Design review of a nanobody against a PqqD family protein

The nanobody covered a stretch of beta strands, their neighboring acidic loops and a hydrophobic patch beside a helix on its target, a PqqD family protein from an Acidimicrobiia bacterium. All structures and binding changes were computed, not measured, and reflect how a prediction model rated each variant's interface.

Target sequence: MTDDYKGWDPLDETRNVVLASDALLQELPDGEAVILHMGSEVYYSLDGVALDMWKAIGEADSLAEAREHLASLYEVNVETLANDIRELVVDLESRGLVQII

Starting nanobody: QVQLQESGGGLVQAGGSLRLSCAASGSDFRIYVMGWYRQAPGKEREFVAGIGYGGLAIYADSVKGRFTISRDNAKNTVYLQMNSLKPEDTAVYYCAVNTYPGGFREIQSEDYYNYWGQGTQVTVSS

Backbone model:
């Protein structure tokens, strides 16, 4: 019997992420940003790294493509970057700011 | 380190107006968000308004249309124009700022702000 094991729920990098259409972005002078999520009326502050991740996720056709783009911008361990992207995407989805498809 | 000094509070009749100011001083800091909170007697402190470096303003529902927040980045000063004041607006008003945006953070959370003023009393009589 080969049942799926609880705790085996990895974010598959071949999947894509769609940014919520009601998440309004305003970039700031130092490369930070603010997002208004109109549906919840909650405002979020993003530092430069979080903003780069937001843009990469929204423009890429898959999470793997987003990671490859971000790897060209930062000198960072590939495993660390993949985990950071995964953690951000899960958090964003929980807030209704993205949809994993 | 940042010091915040509020001014402009006082006693006003219902329907009246007040303008609060808060000047930030200190060494080598950038203020990303400046905001106002208020605390009425016996109540928890609540968000009133906030304004980002680029001028994006956000308001609590209870003050929308009556209060206007603005900032002068050159002076590191935030203003709160309070019109059509009601007795329910009676509270101590606190200026708050964020100088370290760090990561992905909710602006309306008190934990977002790392410096707070001492507060200025606003009293609205009926």
């Amino acid at each position: 019997m080969t049942d799926d094991y609880k705790g085996w729920d990895p974010l598959d990098e071949t999947r894509n992420v769609v940014l919520a259409s009601d998440a309004l972005l305003q970039e700031l002078p130092d490369g930070e940003a603010v997002i208004l999520h109109m549906g919840s009326e909650v405002y979020y502050s993003l530092d430069g790294v979080a903003l780069d991740m937001w843009k990469a996720i929204g423009e890429a056709d898959s999470l793997a493509e987003a990671r490859e783009h971000l790897a060209s911008l930062y000198e960072v361990n590939v495993e660390t970057l993949a985990n950071d992207i995964r953690e951000l995407v899960v958090d964003l989805e929980s807030r209704g700011l993205v949809q994993i498809i | 380190q940042v010091q915040l000094q509020e001014s402009g509070g006082g006693l006003v009749q219902a329907g009246g107006s007040l303008r609060l100011s808060c000047a930030a001083s200190g060494s080598d800091f950038r203020i990303y968000v400046m905001g106002w909170y208020r605390q009425a007697p016996g109540k928890e402190r609540e968000f009133v308004a906030g304004i980002g470096y680029g001028g994006l303003a956000i308001y609590a529902d209870s003050v929308k249309g009556r209060f206007t927040i603005s900032r002068d980045n050159a002076k590191n000063t935030v203003y709160l124009q309070m019109n059509s004041l009601k007795p329910e607006d009676t509270a101590v008003y606190y200026c708050a700022v964020n100088t370290y945006p760090g990561g992905f953070r909710e602006i309306q959370s008190e934990d977002y702000y790392n410096y707070w003023g001492q507060g200025t009393q606003v009293t609205v009589s009926s």

Numbering is sequential along each chain and follows no antibody scheme. At the start, the binder's CDR3 paired its backbone with target Y43, S45 and D47, while CDR2 rested against target V34 and Y43. Each trial was built on the best design so far, called the baseline, and compared with it.

Trial 1 made G102->R in CDR3, where the glycine grazed target D47. The variant underperformed badly in silico and had no reliable pose, so its contacts could not explain the loss.

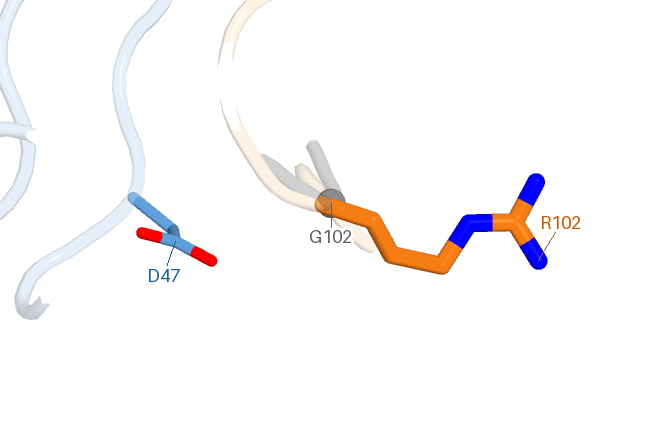
Binder G102->R beside target D47, with the old side chain gray, the new one orange and target residues blue. In every panel, a dashed line is a polar contact in that particular model; the text counts only contacts that most of the models share.

Trial 2 combined R30->K in CDR1 with R105->F, E106->M and Q108->E in CDR3. Binder R30 had formed a salt bridge with target D30, R105 had paired backbones with target S45, E106 had touched target V42, and Q108 had hydrogen-bonded to the backbone of target E41 and Y43. The set underperformed in silico. With the pose uncertain, no single mutation could be blamed.

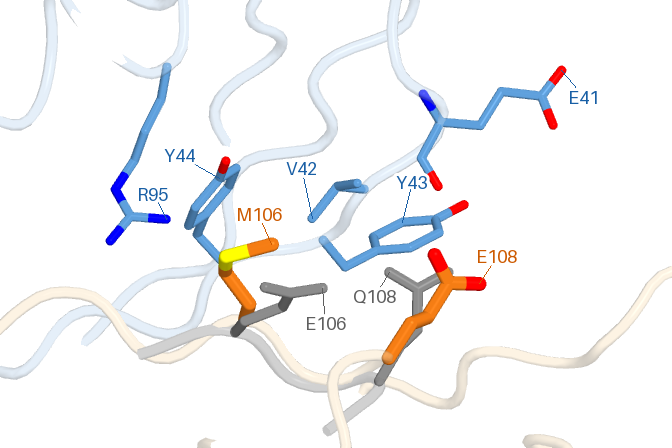
Binder E106->M and Q108->E near target E41, V42, Y43 and R95.

Trial 3 changed CDR3 with P101->L, F104->I, Y112->F and N114->D. The proline had brushed target E32 and S45, the phenylalanine had rested on target Y44, L46, L92 and L97, the tyrosine had hydrogen-bonded to target S45, and the asparagine had no consistent partner. This variant underperformed in silico and could not be placed reliably. Losing the tyrosine hydroxyl was one possible cause.

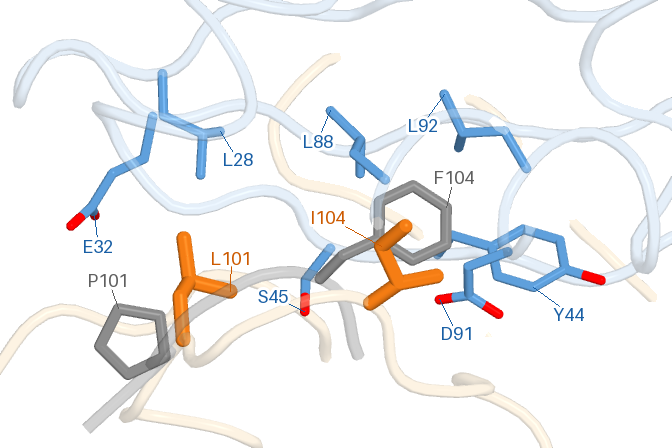
Binder F104->I and P101->L near target E32, Y44, S45 and L92.

Trial 4 paired L56->F in CDR2 with P101->L. Binder L56 had lain against target Q26, V34 and Y43, while P101 made only glancing contact. The pair outperformed the baseline in silico and was carried forward. F56 sat on target V34 and Y43, and L101 reached target E32 and D47. Both larger side chains may have buried more surface, though this trial did not separate them.

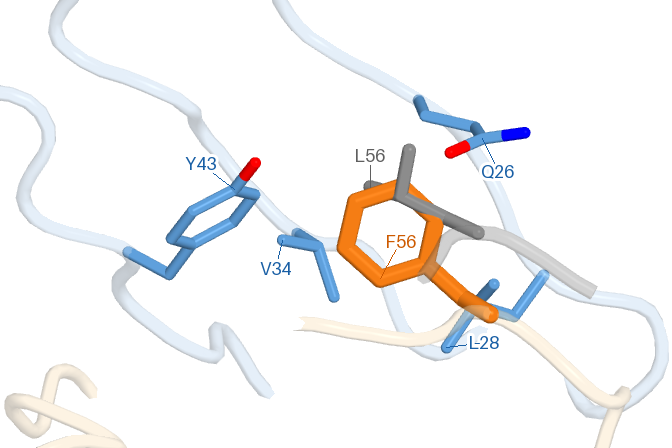
Binder L56->F near target Q26, L28, V34 and Y43.

Trial 5 introduced F56->V, F104->L, Q108->A and Y112->F. The two phenylalanines had covered the target's V34 and Y44 patches respectively, and the other residues had supplied hydrogen bonds. In silico, the combination underperformed by a wide margin. No dependable pose emerged; trimming several contacts at once probably left too little support.

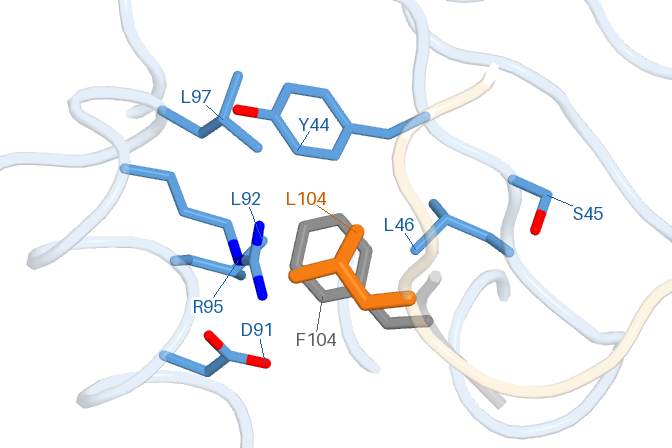
Binder F104->L among target Y44, L46, L92 and L97.

Trial 6 tested Y112->L alone, replacing a ring that lay against target S45 and hydrogen-bonded to it. It underperformed heavily in silico. The pose was uncertain, but leucine lacks both ring and hydroxyl, and either could have mattered.

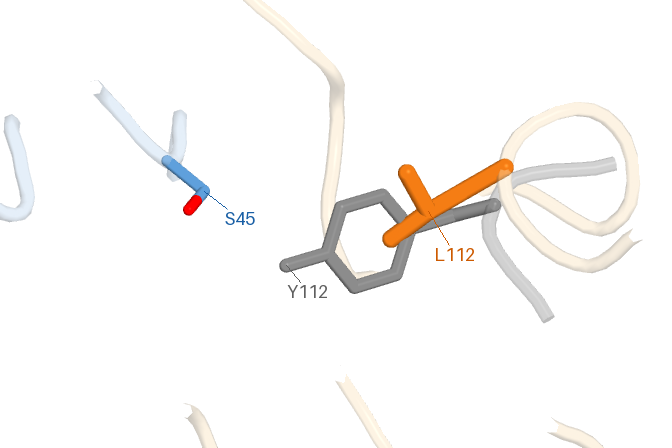
Binder Y112->L beside target S45.

Trial 7 made F56->M at the CDR2 contact with target V34 and Y43. Methionine greatly underperformed phenylalanine in silico, leaving no trustworthy pose. A flexible chain may have been a poor substitute for a flat, rigid ring on this surface.

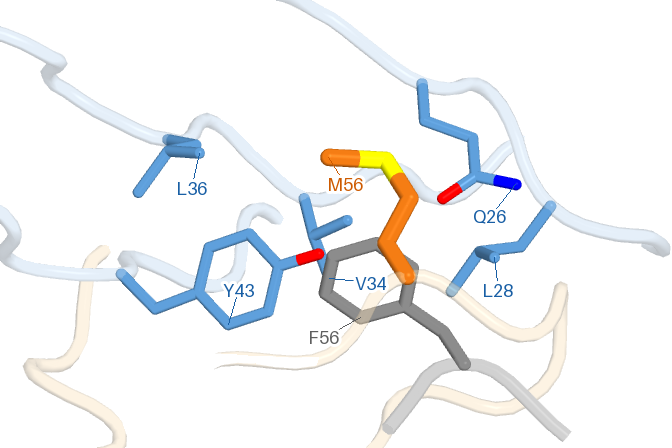
Binder F56->M near target L28, V34, L36 and Y43.

Trial 8 combined R105->W and E106->L. In the baseline, binder R105 paired backbones with target S45, while E106 touched target V42 and Y44 and formed a salt bridge with target R95. The variant underperformed severely in silico. Its placement was unresolved, but leucine could not have kept that charge pair, a plausible part of the cost.

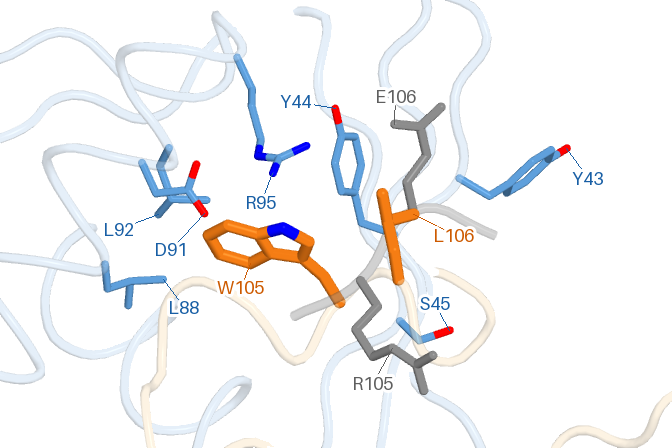
Binder R105->W and E106->L near target Y44, S45 and R95.

Trial 9 joined L101->M, at the contact with target E32 and D47, to E106->R, at the salt bridge with target R95. It underperformed sharply in silico and gave no credible pose. Repulsion between the two arginines was a reasonable suspect, although the methionine could also have contributed.

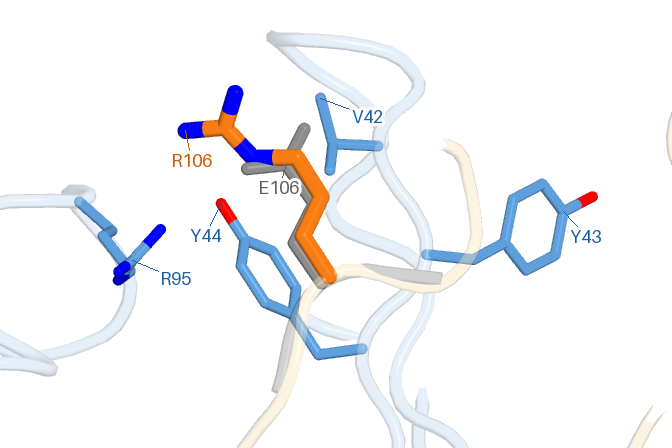
Binder E106->R near target V42, Y43, Y44 and R95.

Trial 10 made Y53->F in CDR2 together with G102->R. The tyrosine had no lasting target contact in this baseline, and the glycine skimmed target D47. Together they outperformed the baseline in silico, and both were kept. F53 made no regular contact and R102 only skimmed target D47, so contacts did not explain the gain. Given trial 1, the arginine's effect apparently depended on the surrounding sequence.

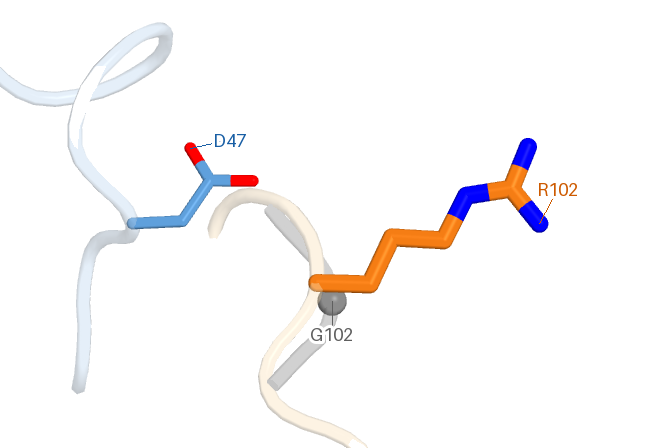
Binder G102->R beside target D47.

Trial 11 followed with F53->E, replacing a ring that had no stable partner on the target. Glutamate outperformed it in silico and entered the baseline. It found no stable partner either, leaving the improvement unexplained.

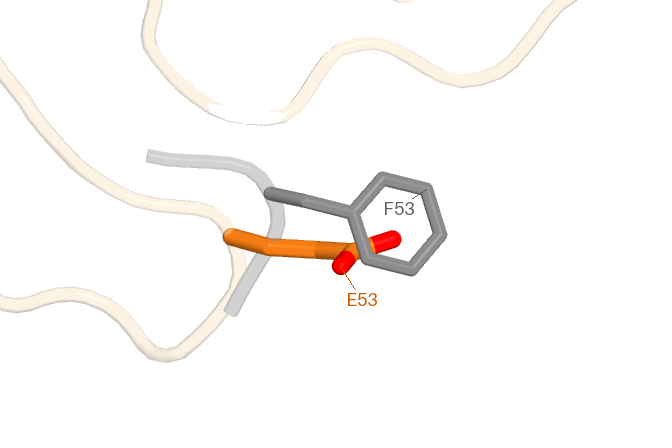
Binder F53->E, with no target residue close enough to draw.

Trial 12 paired I58->L in CDR2 with F104->T. The isoleucine had leaned on target Y43, and the phenylalanine had nestled among target Y44, L46, L88, D91, L92, R95 and L97. The result underperformed greatly in silico, without a reliable pose. Small, polar threonine probably suited that largely hydrophobic pocket poorly, though its effect was not isolated.

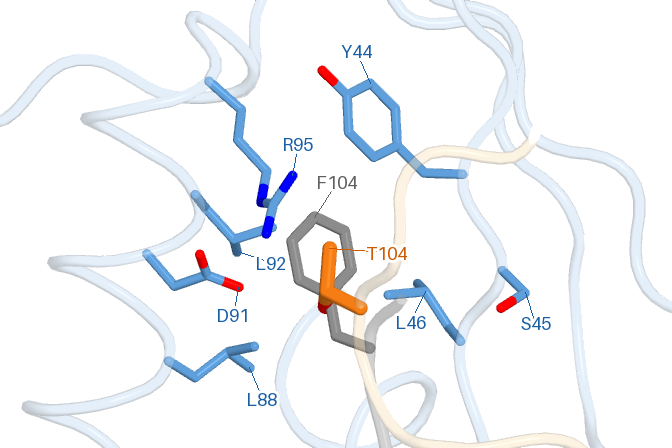
Binder F104->T among target Y44, L46, L88 and L92.

Trial 13 shortened the side chain resting on target Y43 through I58->V. In silico, it underperformed by a large margin. Valine still touched target Y43, so no lost partner accounted for the drop; the missing carbon may have loosened the fit.

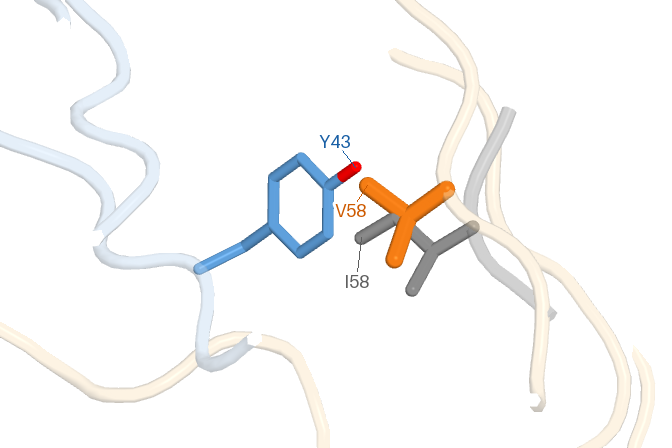
Binder I58->V beside target Y43.

Trial 14 made R105->L, where the binder's backbone bonded to that of target S45. Leucine underperformed arginine in silico. The backbone bond survived, but binder Y112 lost its hydrogen bond to target S45, suggesting an indirect effect on the loop.

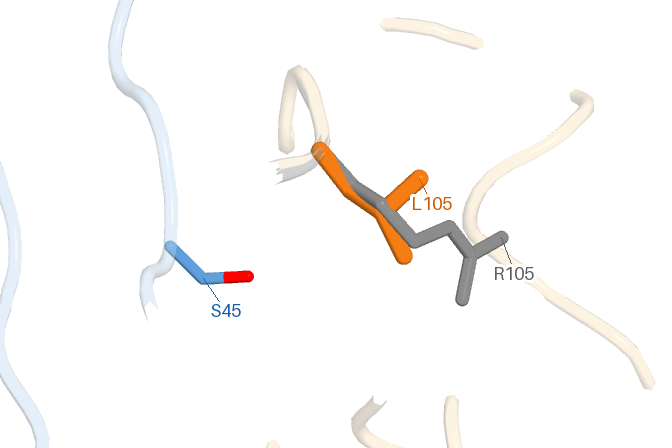
Binder R105->L beside target S45.

Trial 15 combined F56->Y, I58->L, F104->K and I107->T. Binder F56 and I58 had met target Y43, F104 had occupied the pocket, and I107 had lain across target V34, Y43, Y44 and S45, pairing backbones with Y43. The set underperformed badly in silico. No firm pose was found, but adding polarity and charge at hydrophobic contacts was likely costly.

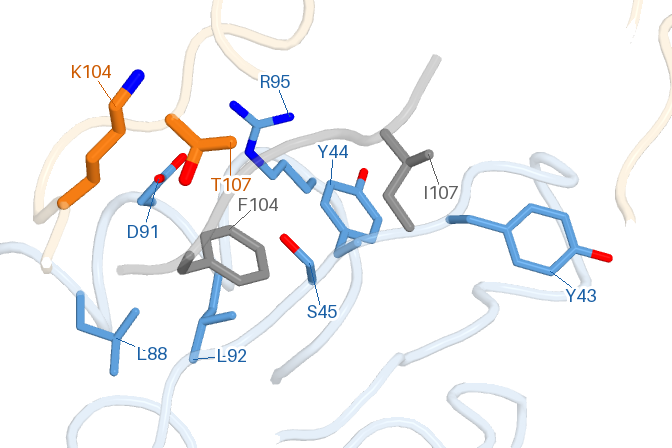
Binder F104->K and I107->T, laid onto the earlier design's pose, near target Y43, Y44 and L92.

Trial 16 applied the reversion F56->L to the ring on target V34 and Y43. The baseline's margin was plain: leucine underperformed in silico. It only brushed target Q26, V34 and Y43, which supported the inference that the ring's fuller packing had contributed in trial 4.

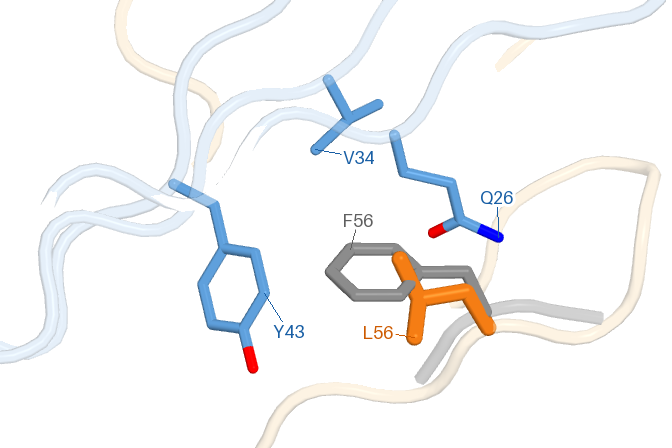
Binder F56->L near target Q26, V34 and Y43.

Trial 17 put I58->V, at the contact with target Y43, alongside R105->Q, at the backbone pairing with target S45. This pair underperformed heavily in silico. Both contacts persisted, but binder F104 lost touch with target D91, and binder I107 with target V34. Judging from trial 13, valine alone could have caused the drop.

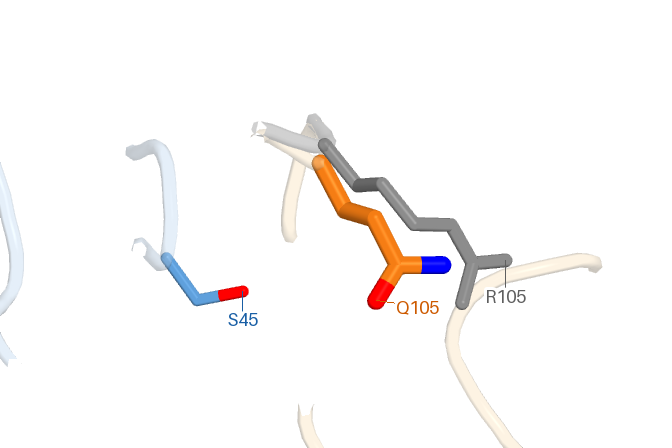
Binder R105->Q beside target S45.

Trial 18 introduced L101->K, R105->F, Q108->V and Y112->H. The leucine had touched target E32 and D47, the arginine and tyrosine had bonded to target S45, and the glutamine to the backbone of target E41 and Y43. In silico, the variant underperformed severely and lacked a dependable pose. Disturbed hydrogen bonding along the strand was one possible reason.

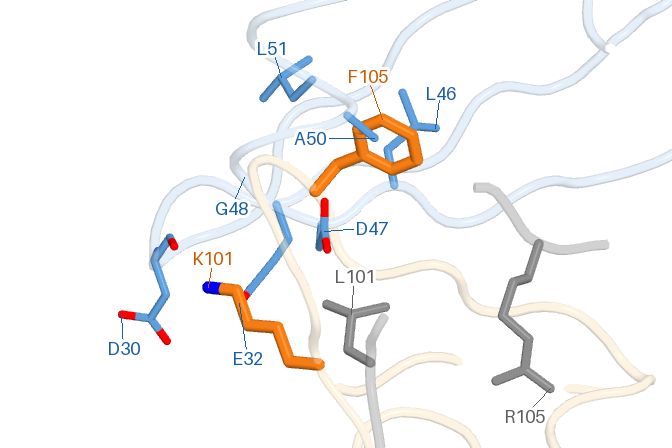
Binder R105->F and L101->K, laid onto the earlier design's pose, near target E32, L46 and D47.

Trial 19 combined D28->I in CDR1 and G52->F in CDR2 with F104->L and R105->Q. The first two positions had no regular target contact, while binder F104 filled the pocket and R105 paired with target S45. The combination outperformed the baseline in silico and replaced it. F52 now lay on target L28, V34 and S45, and binder F56 gained target Q26 and L28. L104 kept a smaller footprint on target Y44, L46, L88 and L92, Q105 preserved the backbone bond, and binder K64 lost a salt bridge to target E41. Broader CDR2 packing may have outweighed those losses, but no mutation was isolated.

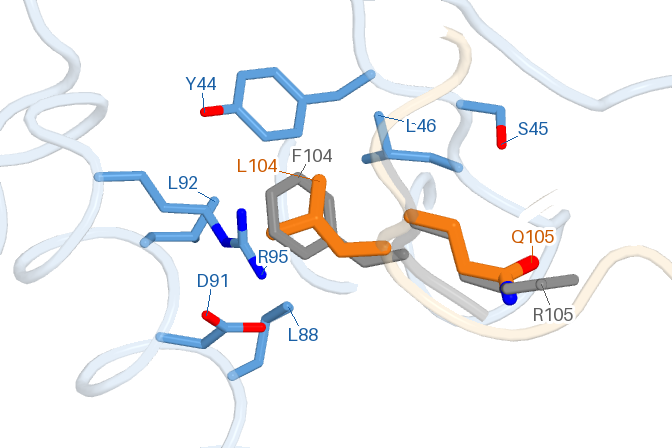
Binder F104->L and R105->Q near target Y44, S45, L46, L88 and L92.

The trial 19 design was the best overall and far outperformed the start in silico, with a confidently predicted interface. It carried D28->I, G52->F, Y53->E, L56->F, P101->L, G102->R, F104->L and R105->Q.

Final nanobody: QVQLQESGGGLVQAGGSLRLSCAASGSIFRIYVMGWYRQAPGKEREFVAGIFEGGFAIYADSVKGRFTISRDNAKNTVYLQMNSLKPEDTAVYYCAVNTYLRGLQEIQSEDYYNYWGQGTQVTVSS

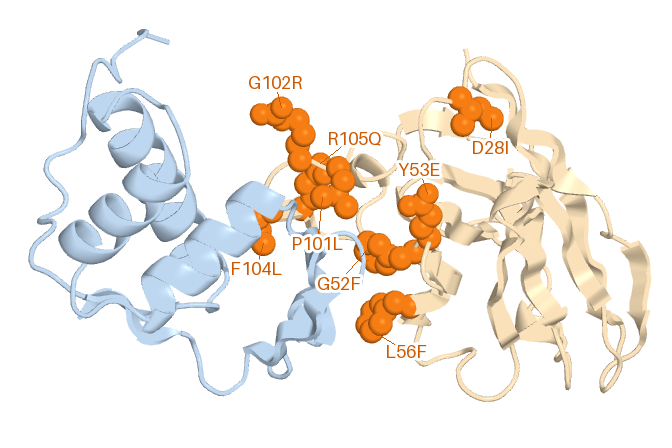
The final complex, with the target pale blue, the binder pale orange and side chains that differ from the start as orange spheres.

The predictions favored a CDR3 running along the target's strand, with binder G103, Q105 and I107 bonded through their backbones to target D47, S45 and Y43. Around that pairing, they favored tyrosine at binder 112 against target S45 and a sizable hydrophobic residue at binder 104 in the pocket, either phenylalanine or, in the final setting, leucine. Every improved design also retained binder E106 opposite target R95, hydrophobic I107 and hydrogen-bonding Q108, although none of these was tested alone.

In CDR2, the predictions preferred phenylalanine at 56 over target V34 and isoleucine at 58 against target Y43, and the best design added a ring at 52 reaching target L28. They argued against leucine or methionine at binder 56, valine at 58, and leucine at 105 or 112. Less certainly, they disfavored polar residues at binder 104 or 107 and removal of the negative charge at 106. Binder G102->R and F104->L each appeared in both a large loss and a gain, so their predicted value should be rechecked in any new background.